# Nanobody design against a Sphingomonas prati esterase

The target is the lysophospholipase L1-like esterase from Sphingomonas prati.

Target sequence: MALVDAIIALARSRADHIVLLGIPNAADPGEARGTPGYDRIVALNRRLAERYPDLFLDIRAAYNRAGDPRRADDRADMARDTPPRSLRADLIHYNPAGARIWADAVTEHIRRKGWFQGGKP

Starting nanobody (the binder, numbered sequentially along its chain): QVQLVESGGGLVQAGGSLRLSCAASGRTFSVLLFGWFRQAPGKEREIVGAILNSDGGTYYADSVRGRVTISRDYAQNTVYLQMNSLKPEDTAVYYCAALPPSGFIIIINPSNYKYWGQGTQVTVSS

All structures and binding outcomes here are computer predictions, not measurements.

## Trial 1: S54R+N112S

Binder S54 in CDR2 hydrogen-bonded to target T107, while N112 in CDR3 had no stable contact. The pair outperformed the start in silico and became the working design. R54 lay against target R100 and A103 and formed a salt bridge with D104. Since S112 also stayed off the target, the new charge pair was the likelier cause.

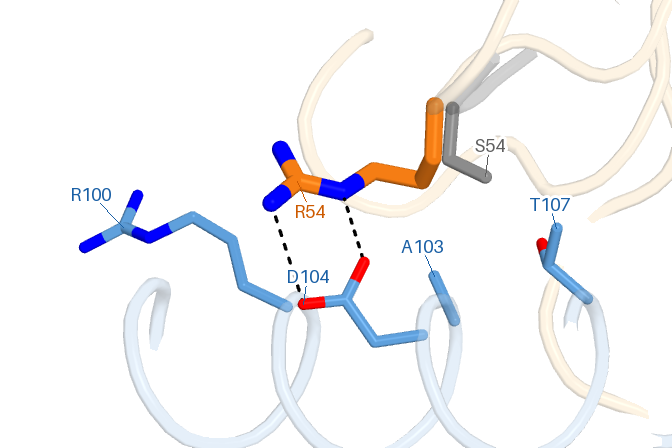
S54R near target R100, A103, D104 and T107, with the old side chain gray, the new one orange and target residues blue. Each close-up shows one of several predicted models, with close polar atoms joined by dashes; the text counts only contacts that most of the models share.

## Trial 2: F29I+L32F

In CDR1, F29 rested on target P96 and A99, and L32 on target W102 and V106. The predicted effect was negative, and the pair was dropped. F32 added contacts with target A103 and I110, but I29 only grazed R100. Losing the ring at 29 or crowding the helix at 32 could have been responsible.

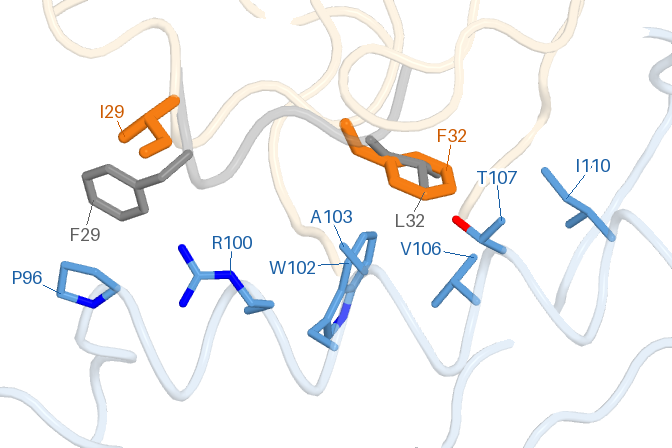
F29I+L32F beside target P96, W102, V106 and I110.

## Trial 3: F104L

Binder F104 in CDR3 sat among target I7, I8, A11 and I18. Leucine made no appreciable difference in silico and was not kept. It touched target I7 and L20, suggesting that this hydrophobic patch did not require an aromatic ring.

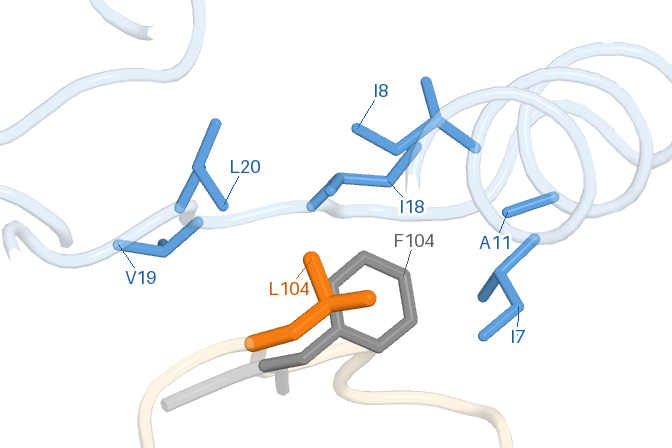
F104L among target I7, I8, A11, I18 and L20.

## Trial 4: D55H+G56T

Binder D55 in CDR2 made a salt bridge with target R111 and a backbone hydrogen bond with K120, while G56 brushed target G119. A large predicted loss ruled the pair out. The binder could not be placed reliably, so its new contacts were unknown. Removing the negative charge or replacing a flexible glycine may have unsettled the loop.

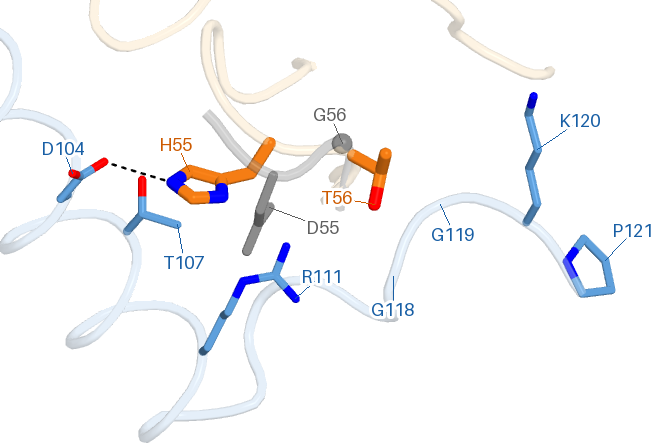
D55H+G56T near target R111, G119 and K120.

## Trial 5: L32Y+Y59F

Binder L32 touched target W102 and V106, and Y59 in CDR2 lay against target H17 and F116. This variant underperformed the working design in silico and was discarded. F59 kept the same partners. Y32 reached target L21 and A103 and kept V106, but both it and binder P101 lost W102, so the larger ring may have disturbed the fit around that tryptophan.

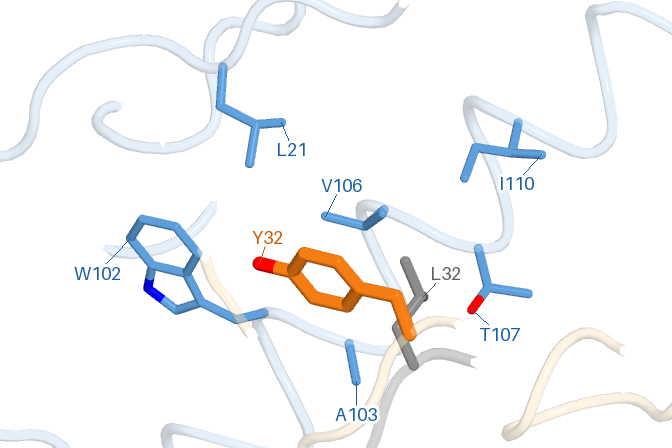
L32Y beside target L21, W102, A103 and V106.

## Trial 6: R54S+S102R

Binder R54 contacted target R100 and A103 and paired with D104. Binder S102 in CDR3 only skimmed target L21 and W102. The result was a predicted loss, leaving the working design unchanged. S54 regained its hydrogen bond to target T107 but had no salt bridge, and R102 merely brushed L21. This supported a role for the arginine at 54 without isolating it.

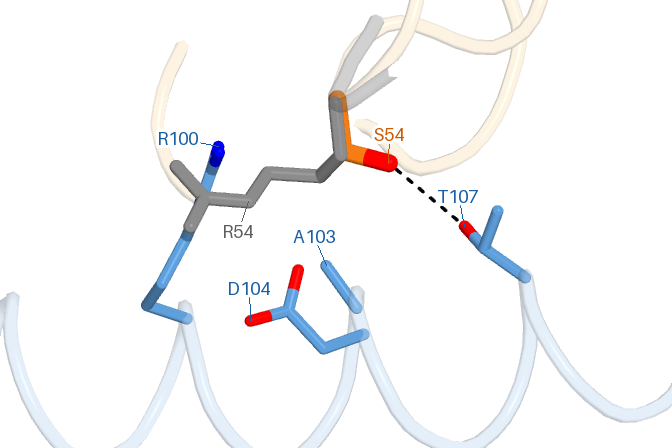
R54S near target R100, A103, D104 and T107.

## Trial 7: R54G+P101F

Binder R54 supplied the salt bridge to target D104, and P101 in CDR3 rested on target W102. With a negative predicted effect, neither mutation was retained. The binder shifted, G54 hardly reached target T107, and F101 met A103 and V106 instead of W102. Either the missing charge pair or the loss of a loop-stiffening proline might explain the result.

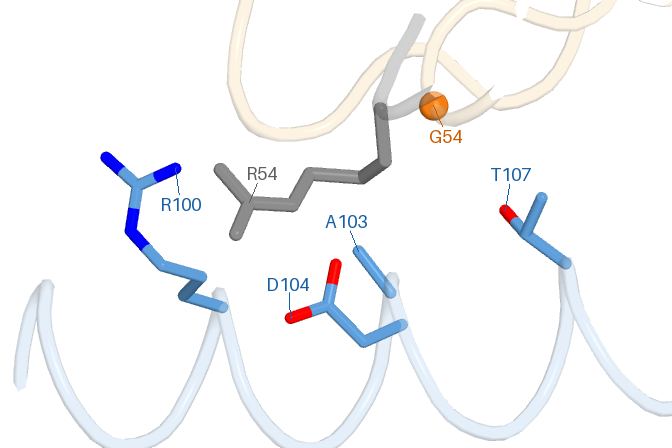
R54G near target R100, A103, D104 and T107.

## Trial 8: L52E

Binder L52 in CDR2 nestled against target T107, I110, R111 and F116. The mutant underperformed badly in silico and was rejected. E52 formed a salt bridge with R111 and still touched F116, but lost T107 and I110. The added charge pair probably could not repay the cost of putting a carboxylate in a largely hydrophobic site.

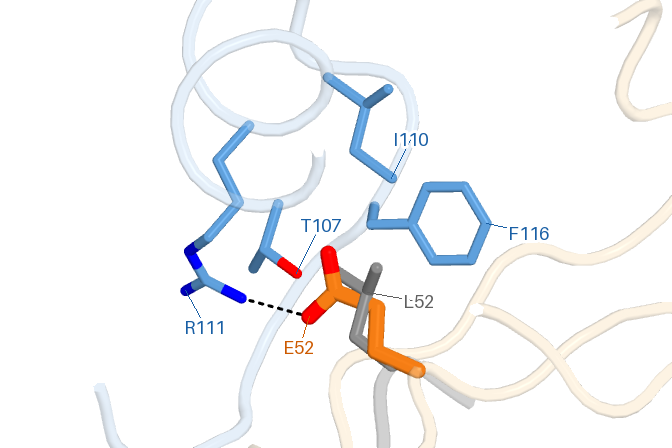
L52E among target T107, I110, R111 and F116.

## Trial 9: D55Y

Binder D55 paired with target R111 and bonded to the backbone of K120. Tyrosine brought a large predicted loss and was not adopted. It kept the backbone bond and spread over target T107, R111, G119, K120 and P121, but could not form the salt bridge. Charge apparently mattered more here than contact area, consistent with trial 4.

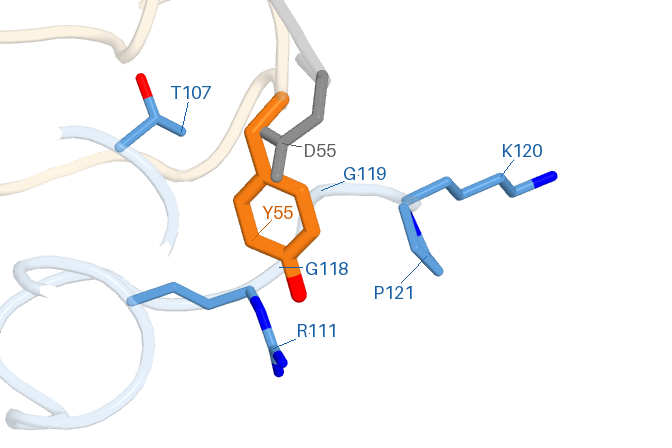
D55Y beside target T107, R111, G119, K120 and P121.

## Trial 10: I106V+I108G

In CDR3, I106 touched target A11, and I108 touched target A15 and H17. Together the mutations gave a predicted gain, and this became the working design. V106 kept A11 and added target D16, while the G108 backbone hydrogen-bonded to D16. Trimming these side chains may have let the loop settle closer, though their effects were not separated.

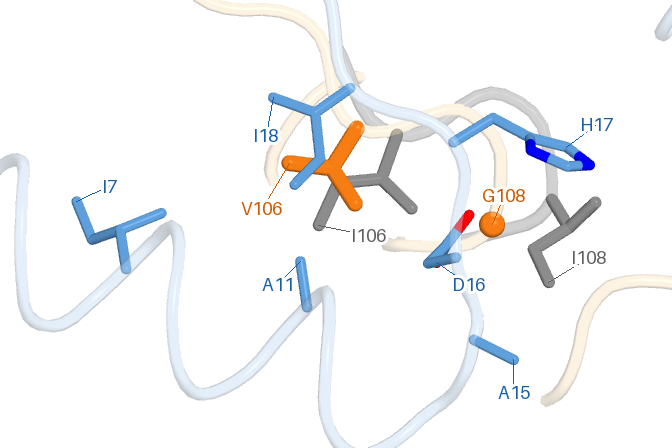
I106V+I108G near target A11, A15, D16 and H17.

## Trial 11: L32R+G103A

Binder L32 lay against target W102, V106 and T107, and G103 in CDR3 made a backbone hydrogen bond with target L21. The predicted effect was strongly negative, so the working design stood. A103 preserved that bond, and R32 touched target W102, A103 and V106. Binder L52 lost contact with target T107 and R111. A charge in a nonpolar site was a plausible cause, as was crowding by the new methyl group.

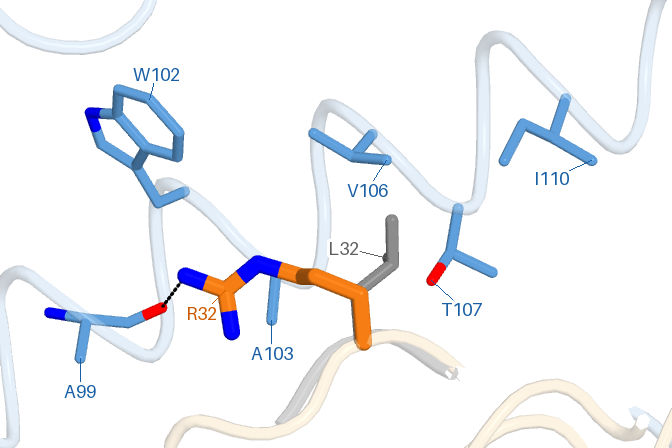
L32R beside target W102, A103, V106 and T107.

## Trial 12: F104L

Binder F104 now contacted target I7, I8, I18 and L20. Leucine outperformed it in silico and entered the working design. L104 kept I7, I8 and L20, giving up I18. The same mutation had been neutral in trial 3, so the intervening changes at 106 and 108 may have positioned the loop to suit a smaller side chain.

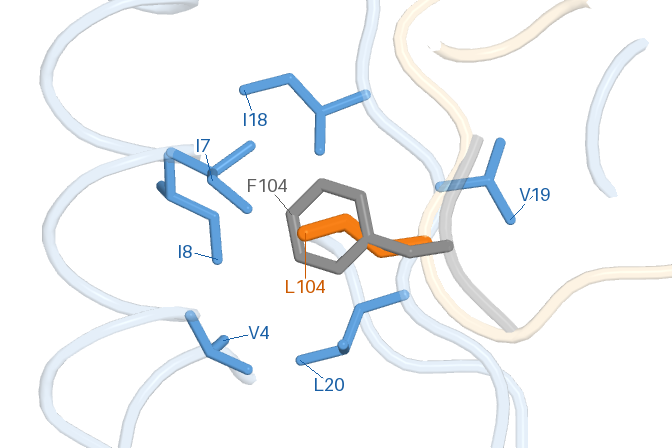
F104L among target I7, I8, I18 and L20.

## Trial 13: L104I+G108K

Binder L104 sat against target I7, I8 and L20, and G108 bonded through its backbone to target D16. The prediction was essentially unchanged, and the pair was not carried forward. I104 touched target V4, I7 and L20, while K108 kept the backbone bond and also leaned on D16. Both substitutions seemed tolerated, unless their effects cancelled.

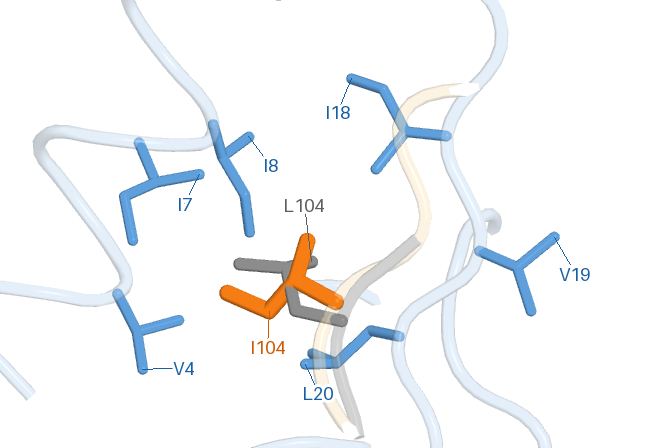
L104I among target V4, I7, I8 and L20.

## Trial 14: L104N+N109S

Binder L104 occupied the patch formed by target I7, I8 and L20, whereas N109 in CDR3 only grazed target D16. The pair underperformed in silico and was set aside. S109 stayed just as peripheral, and N104 made only faint contact with target V4, I7, V19 and L20. A polar amide probably suited this greasy surface poorly.

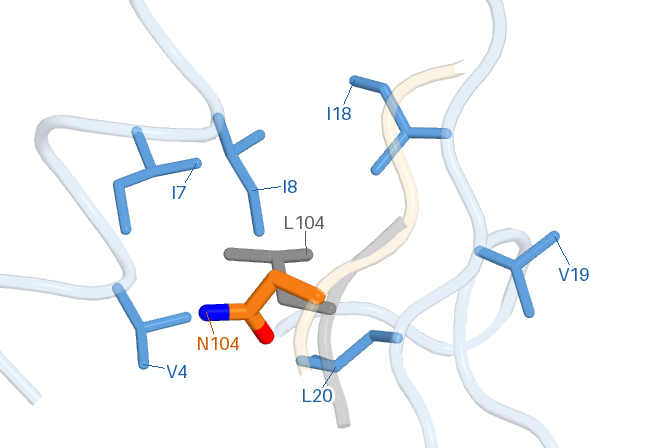
L104N near target V4, I7, V19 and L20.

## Trial 15: R54K+I107Y

Binder R54 touched target R100 and paired with D104. I107 in CDR3 bonded to the backbone of target H17 and nestled among H17, W115 and F116. The predicted loss was large, and both mutations were discarded. K54 kept the salt bridge but lost R100. Y107 kept its partners and added target I110, while binder L32, L33 and L52 lost target W102, F116 and T107, respectively. The bulky ring may have wedged the surfaces apart, although the lysine could also have contributed.

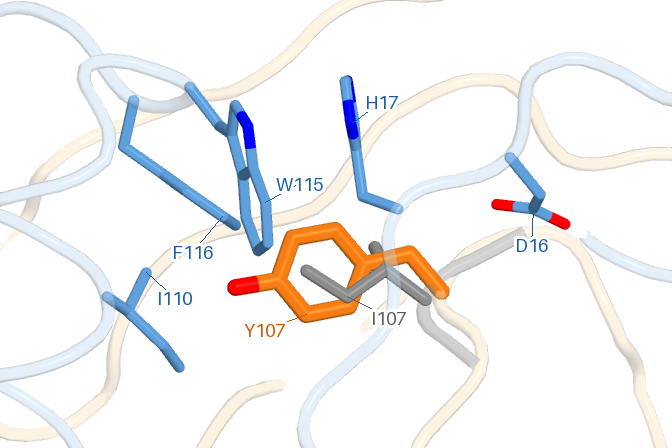
I107Y among target H17, I110, W115 and F116.

## Final design

The best design came from trial 12 and carried S54R, F104L, I106V, I108G and N112S. It far outperformed the start in silico, and its interface was predicted with confidence.

Final sequence: QVQLVESGGGLVQAGGSLRLSCAASGRTFSVLLFGWFRQAPGKEREIVGAILNRDGGTYYADSVRGRVTISRDYAQNTVYLQMNSLKPEDTAVYYCAALPPSGLIVIGNPSSYKYWGQGTQVTVSS

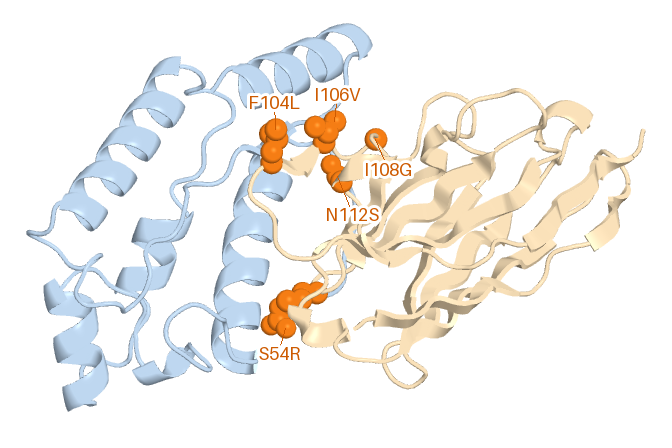
The final complex, with the target pale blue, the binder pale orange and the side chains that differ from the start as orange spheres.

## What the predictions favor

The predictions favored a CDR3 running alongside the target's I18–L20 strand, with backbone hydrogen bonds from binder 103, 105 and 107 to target L21, V19 and H17, and from binder 108 to D16. Position 104 suited an aliphatic side chain such as leucine against target I7, I8 and L20. Smaller residues at 106 and 108 helped as a pair, although glycine at 108 did not appear essential.

Binder L32, L52 and I107 covered the hydrophobic surface around target W102, V106, I110, W115 and F116, supported by binder F29, L33, Y59 and P101. Charge was favored beside this surface, with aspartate at 55 facing target R111 and, less certainly, arginine at 54 facing target D104.

The clearest changes to avoid, each tested alone, were glutamate at 52 and tyrosine in place of the acid at 55. Paired mutations also argued against aromatic or charged residues at 32, a polar residue at 104 and a bulky ring at 107. Extra contacts or an extra salt bridge did not by themselves improve predicted binding.